The starting design is a 117-residue nanobody, modelled against a DUF3426 domain-containing protein from unclassified Chloroflexota, possibly just one domain of it. Every structure and every effect of a swap is computed, not measured.

Target: MQVFGQRSHHEPDLKYFVLPPYEIPDLIVTGGVVVENRGNAPANNVKIVLEYDDADAIKIHHLQVVSDVEYILRGGGERQSFATLRVRRLEPGKRLVIYYSGPRPIQPRVVVTNYEGAT

Starting nanobody: QVQLQESGGGLVQPGGSLRLSCAASGFTIGDYHMRWYRQAPGEEREFVAFIISEDDGTNYADSVKGRFTISRDNGKNTLYLQMNSLKPEDTAVYFCVANEDDSGASWGQGTQVTVSS

Predicted starting complex, target first:
């Protein structure tokens, strides 16, 4: 979504939302997290952390990031409580979609941070 | 070895406040994702809040959002939970949790919080 006329200065504006689970009965459950820069400046040093209860391990047949930006992923494997995605730079209007699937619905808790510093 | 020791629980009236502390030893608290969980009698453990490693990013259960604040003091190697506007539904044993690695968690022994008139 592009927002015009609502910003008079250069700032990143990181937003996220958790996609509702989609269940294919007796087969798989899919879900995802969308992270988007809705601002008018790049977001730098972005860190996206997904957390869930230890008993609700995400089964990663496919933890997949759909984006044209570069990223580094840590965690997010089977029986891990956290997945951390690091993105050096997320341009205005760009987004990442993190997909995951497994045998049961999981609603991760999400933190998104960035560090702009003095630069 | 990793050790977590909670304190600050007690009996408080509805609308009151408490500050829980979790003193950590054997590791540097700022290097780990830290969480608070709670468990009421006969219930499953319930997520309360977490703070991510290295940064000040936080997340809260909807039931406590706006009333509870997770924080840490790296100088004292201590995690905090400031609980305001307490309700009887907040009555539980509160646990401090640290993740030493992506798959392992270290749990404290818990501190009892009772909200009753």
């Amino acid at each position: 979504m592009q927002v015009f006329g609502q910003r008079s200065h250069h700032e990143p504006d990181l937003k996220y939302f958790v996609l509702p689970p989609y269940e294919i009965p007796d087969l798989i459950v899919t879900g995802g997290v969308v992270v988007e820069n809705r601002g008018n400046a790049p977001a730098n040093n972005v860190k996206i952390v997904l957390e869930y209860d230890d008993a609700d391990a995400i089964k990663i047949h496919h933890l997949q990031v759909v984006s044209d930006v570069e990223y580094i992923l840590r965690g997010g494997g089977e029986r891990q409580s956290f997945a951390t995605l690091r993105v050096r730079r997320l341009e205005p209007g760009k987004r990442l979609v993190i997909y995951y699937s497994g045998p049961r619905p999981i609603q991760p808790r999400v933190v998104v941070t960035n560090y702009e510093g003095a630069t | 070895q990793v050790q977590l020791q909670e304190s600050g629980g007690g009996l408080v009236q509805p609308g009151g406040s408490l500050r829980l502390s979790c003193a950590a030893s054997g590791f540097t608290i700022g290097d780990y994702h830290m969480r608070w969980y709670r468990q009421a009698p006969g219930e499953e453990r319930e997520f309360v809040a977490f703070i991510i490693s290295e940064d000040d990013g936080t997340n809260y259960a909807d039931s406590v959002k706006g009333r509870f604040t997770i924080s840490r003091d790296n100088g004292k190697n201590t995690l905090y939970l400031q609980m305001n506007s307490l309700k009887p539904e907040d009555t539980a044993v509160y646990f401090c949790v640290a993740n030493e690695d992506d798959s392992g968690a270290s749990w404290g022994q818990g501190t009892q919080v009772t909200v009753s008139s």

Numbering is sequential along each chain, not by an antibody scheme. The nanobody lies across the target's strands, with His33, Phe50 and Ile52 covering a patch formed by target Val49, Phe82 and Val111. Binder Arg35 pairs with target Glu51, and binder Glu54 and Asp55 with target Lys47.

Each round changes the binder and is compared with the reference, the best design so far. Swaps carry forward only where stated.

## Round 1

Ser53 in CDR2 has a backbone hydrogen bond with target Lys47. What does Ser53→Asn do?

Prediction: Binding is unchanged. Asn keeps that bond and adds another to Lys47, perhaps gaining little because water serves these polar groups equally well.

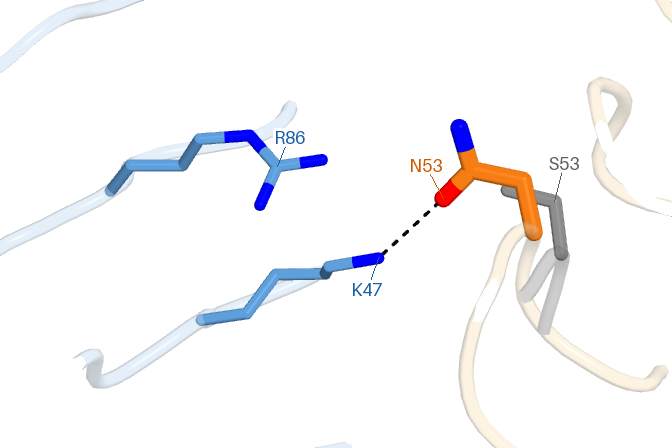
Ser53→Asn beside target Lys47 and Arg86, with the old side chain gray, the new orange and the target blue. Here and below, any dashes link polar atoms that lie close in one sampled model; some don't hold up in repeat predictions, and the text doesn't count them.

## Round 2

Ser103 in CDR3 grazes target Arg79. Does Ser103→Thr matter?

Prediction: The variant scores level with the reference. Thr makes no lasting contact, suggesting a peripheral position.

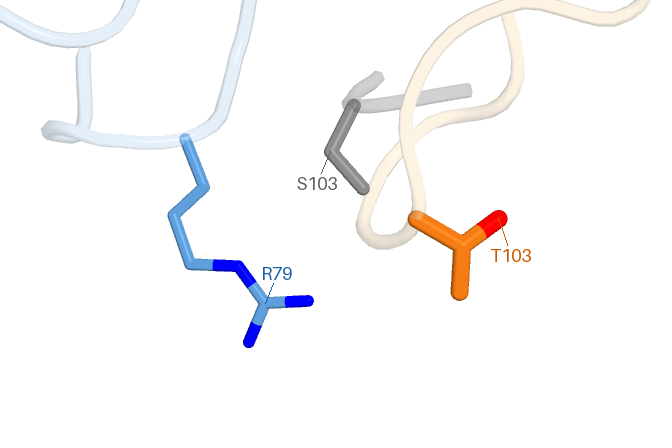
Ser103→Thr near target Arg79.

## Round 3

Gly57 brushes target Val111 and Thr113, and Asp102 brushes target Gln80. What follows from Gly57→Ala + Asp102→Glu?

Prediction: Affinity holds steady. Ala57 remains marginal and Glu102 has no stable partner. Hydrogen bonds to target Ser81 appear while one to Thr113 disappears, possibly an even trade.

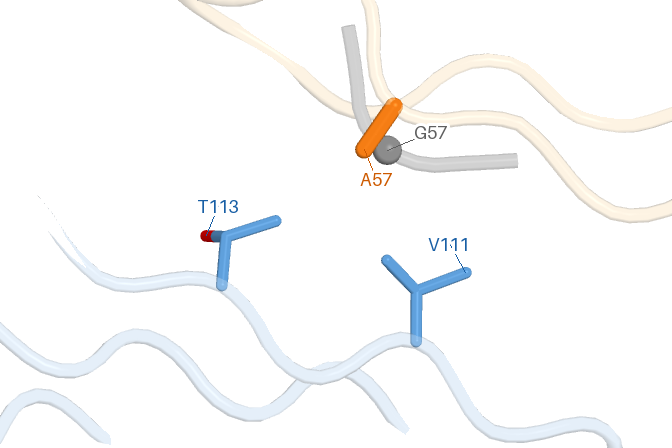
Gly57→Ala beside target Val111 and Thr113.

## Round 4

Ile52 rests on target Lys47, Val49 and Val111, with Gly57 at the fringe. How does Ile52→Tyr + Gly57→Tyr fare?

Prediction: Binding is far weaker, and no reliable pose emerges. Two bulky rings may crowd the strands, though neither can be blamed alone.

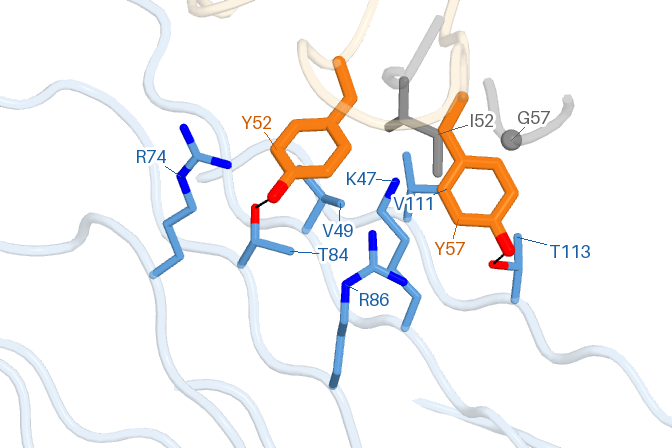
Ile52→Tyr + Gly57→Tyr with target residues including Lys47, Val49, Val111 and Thr113.

## Round 5

Glu54 forms salt bridges with target Lys47 and Arg86, while Glu100 has no regular contact. What about Glu54→Ser + Glu100→Lys?

Prediction: Affinity rises, and both swaps enter the reference. Ser54 only skims Lys47 and Lys100 finds no partner, but binder Asp101 now meets target Arg74 and hydrogen-bonds to Thr84. CDR3 may settle better, or reduced negative charge may help; the swaps' contributions cannot be separated.

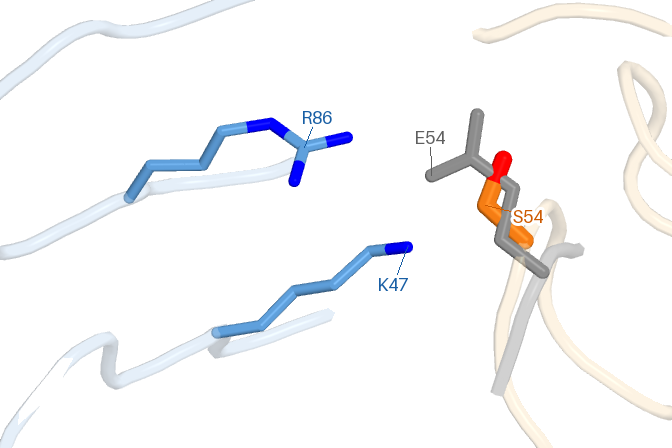
Glu54→Ser beside target Lys47 and Arg86.

## Round 6

Phe50 in CDR2 lies against target Glu51, Phe82, Arg109 and Val111. What happens with Phe50→His?

Prediction: The variant scores far below the reference, with no trustworthy placement. A smaller, polar ring probably suits the hydrophobic Phe82 and Val111 poorly.

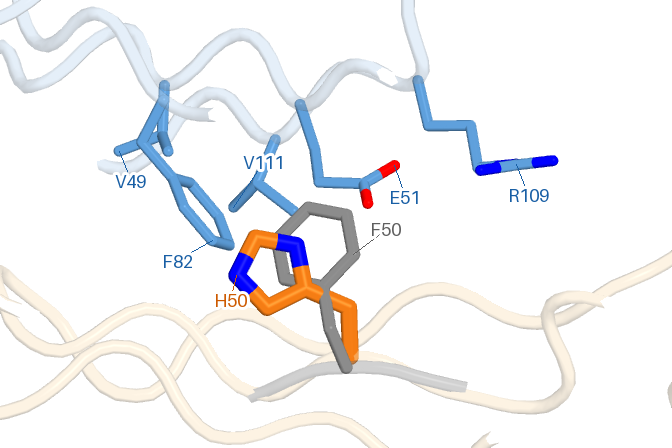
Phe50→His, overlaid on the earlier pose, near target Glu51, Phe82, Arg109 and Val111.

## Round 7

Phe50→Gly removes the side chain touching those same target residues. What is the effect?

Prediction: Affinity falls steeply and the pose becomes uncertain. Losing the ring likely leaves a hollow in the middle of the interface.

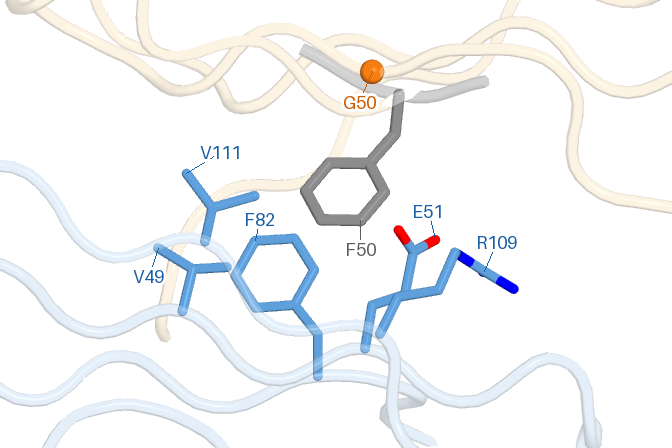
Phe50→Gly near target Glu51, Phe82, Arg109 and Val111.

## Round 8

Phe50 covers that central patch, and Ser54 skims target Lys47. Where does Phe50→Val + Ser54→Asp lead?

Prediction: This is expected to be a much weaker binder, with no dependable pose. Val is hydrophobic but may be too short to span the patch; Asp54's share is unknown.

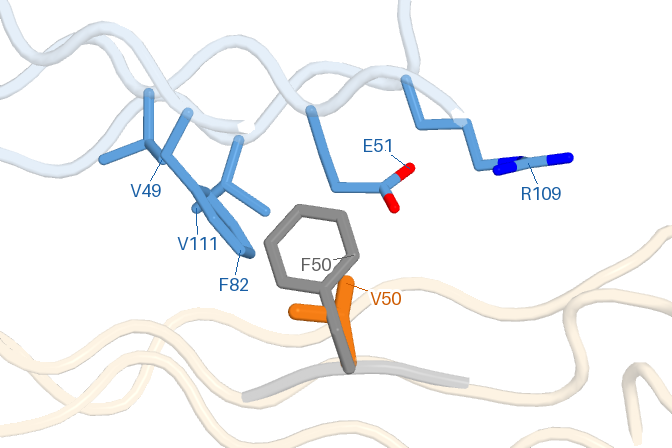
Phe50→Val, overlaid on the earlier pose, near target Glu51, Phe82, Arg109 and Val111.

## Round 9

His33 in CDR1 contacts target Val49 and Phe82, and Ile52 contacts target Val49 and Val111. How does the patch take His33→Phe + Ile52→Tyr?

Prediction: Binding is greatly reduced, and the placement is unresolved. Tyr52 recurs from round 4, making crowding there plausible but unproven.

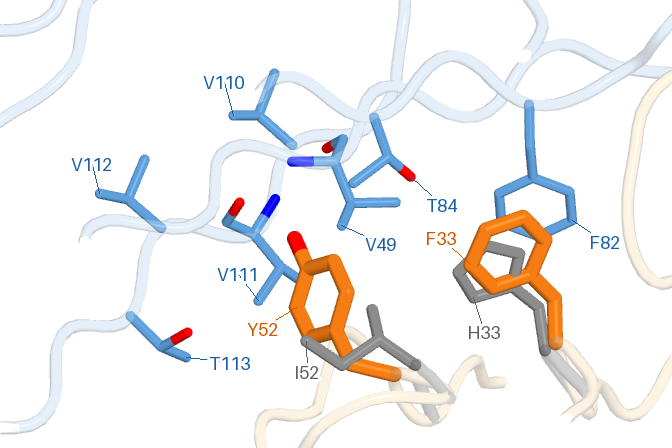
His33→Phe + Ile52→Tyr, overlaid on the earlier pose, near target Val49, Phe82 and Val111.

## Round 10

Arg35 leans on target Phe82 and forms salt bridges with target Glu51 and Asp54; Phe50 shares Glu51 and Phe82. What comes of Arg35→Ser + Phe50→Met?

Prediction: Affinity drops sharply, leaving no credible pose. Ser cannot pair charges and flexible Met lacks a flat ring, so either could be responsible.

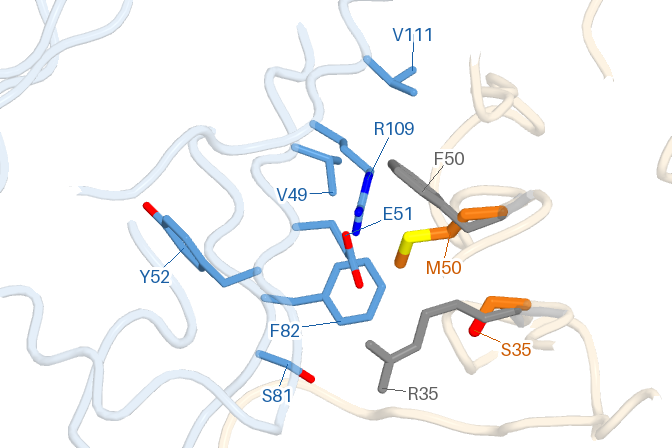
Arg35→Ser + Phe50→Met, overlaid on the earlier pose, near target Val49, Glu51, Phe82 and Arg109.

## Round 11

Phe50 and Ile52 both touch target Val111. What does Phe50→Tyr + Ile52→Phe bring?

Prediction: The pair scores far below the reference and has no settled pose. An added hydroxyl, a larger residue at 52, or both may overfill the space.

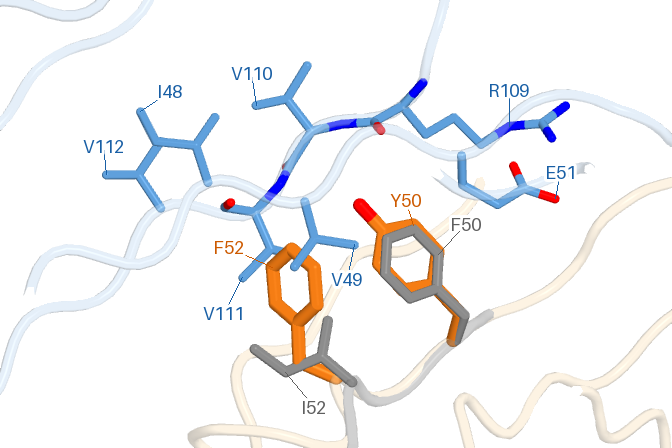
Phe50→Tyr + Ile52→Phe, overlaid on the earlier pose, near target Val49, Glu51, Arg109 and Val111.

## Round 12

Ser54 lightly touches target Lys47, and Asn99 in CDR3 rests on target Phe82. How about Ser54→Thr + Asn99→Leu?

Prediction: Binding is much weaker. Thr54 hydrogen-bonds to Lys47 and Leu99 still meets Phe82, but binder Arg35 and Phe50 lose that ring, and Arg35 approaches the like-charged target Arg109. This rearrangement probably costs more than the new contacts repay.

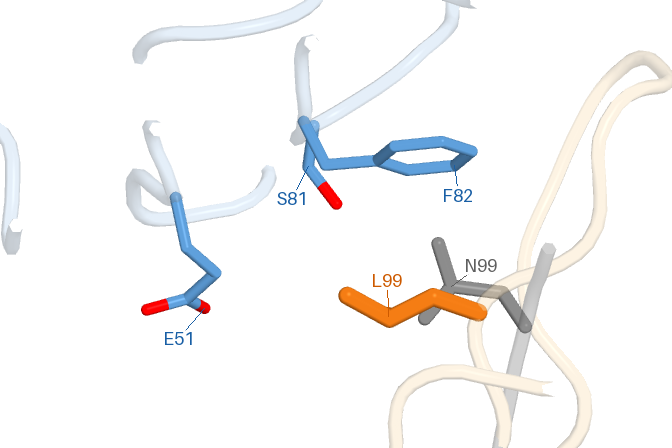
Asn99→Leu beside target Glu51, Ser81 and Phe82.

## Round 13

Ser53 still holds target Lys47 through a backbone hydrogen bond. What does Ser53→Phe change?

Prediction: Affinity is about the same. The bond survives, and the ring lies against target Lys47, Thr84 and Arg86. As with Asn, extra contact brings no gain, suggesting that the side chain matters little here.

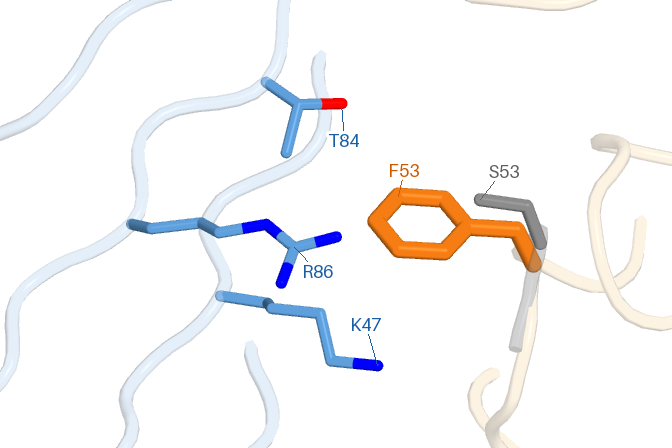
Ser53→Phe beside target Lys47, Thr84 and Arg86.

## Round 14

Asn59 in CDR2 hydrogen-bonds to the backbone of target Val110. What is the result of Asn59→Glu?

Prediction: Binding is reduced. Glu merely brushes target Tyr16, Arg109, Val110 and Val111, forming no salt bridge. The lost hydrogen bond is the likely cause, since Glu is longer and cannot donate one as an amide does.

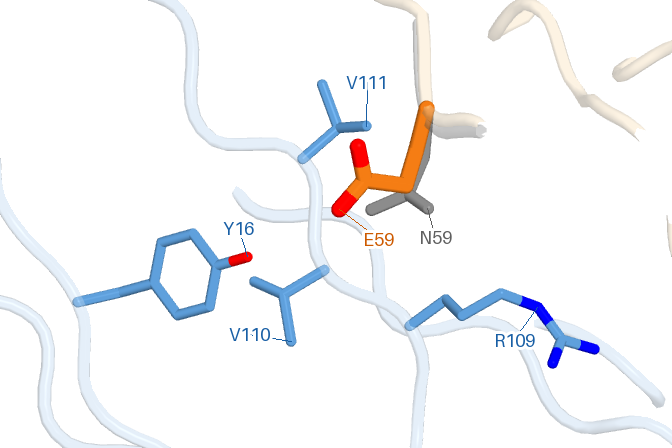
Asn59→Glu near target Tyr16, Arg109, Val110 and Val111.

## Round 15

Ala105 in CDR3 makes faint contact with target Asp54. How does Ala105→Ser compare?

Prediction: Binding is improved, and Ser105 joins the reference. It hydrogen-bonds to Asp54, probably because a hydroxyl gives the carboxylate a partner with little added bulk.

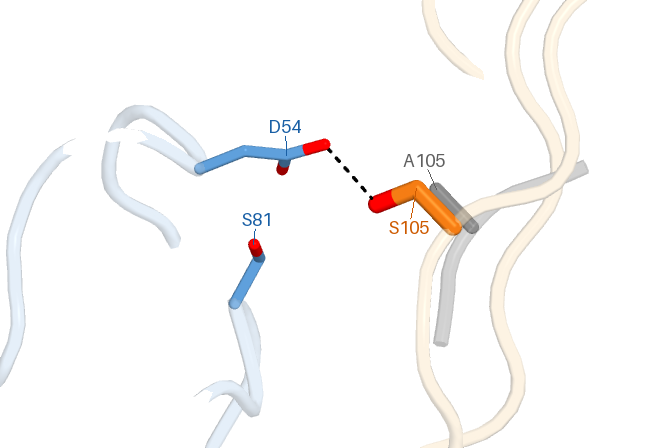
Ala105→Ser beside target Asp54 and Ser81.

## Round 16

Arg35 engages target Glu51, Asp54, Phe82 and the Tyr52 backbone, while binder Ser54 skims target Lys47. What does Arg35→Thr + Ser54→Glu do?

Prediction: Affinity falls a long way. Binder Glu54 regains its salt bridges with Lys47 and Arg86, but Thr35 only grazes Phe82, and contacts from binder Tyr37, Phe47 and Asn59 are lost. The early references held their pose with Glu54, so losing Arg35 is the likelier main cause.

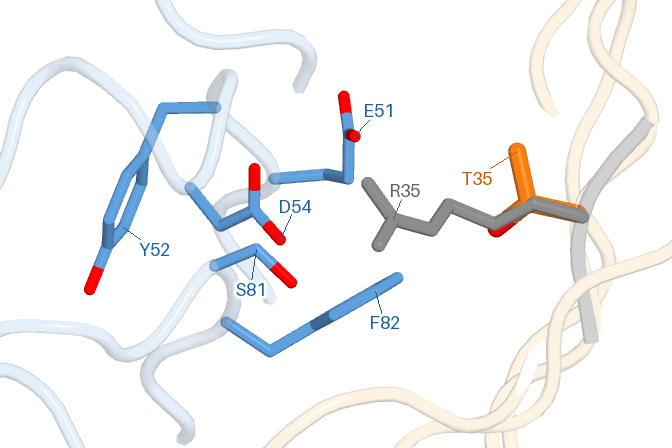
Arg35→Thr near target Glu51, Tyr52, Asp54 and Phe82.

## What the target wants

The best design carries Glu54→Ser + Glu100→Lys + Ala105→Ser. It scores far above the start, with a moderately confident modelled interface.

Final nanobody: QVQLQESGGGLVQPGGSLRLSCAASGFTIGDYHMRWYRQAPGEEREFVAFIISSDDGTNYADSVKGRFTISRDNGKNTLYLQMNSLKPEDTAVYFCVANKDDSGSSWGQGTQVTVSS

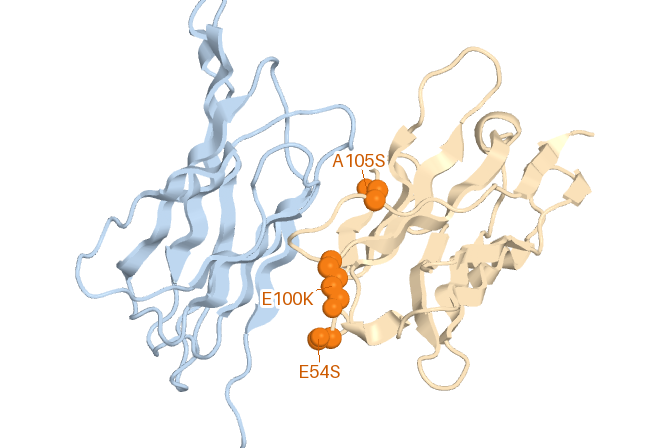
The final complex, with the target pale blue, the binder pale orange and the changed side chains as orange spheres.

The predictions favor a close hydrophobic fit over target Val49, Phe82 and Val111. Binder position 50 wants Phe: His and Gly each sharply reduce predicted binding, as does every pair containing another substitute. His33, Ile52 and Asn99 complete this patch and are best retained, though they are only tested in pairs.

Around that core, the predictions favor well-placed polar groups on the binder: a long, positive Arg35 for target Glu51 and Asp54, the Asn59 amide for the target's Val110 backbone, and a small Ser105 hydroxyl for target Asp54. Binder Ser54 and Lys100 are favored together, while positions 53 and 103 tolerate the swaps tried.

The changes to avoid are replacing Phe50, putting an acid at 59 and, on paired evidence, shortening Arg35 or placing an aromatic ring at 52.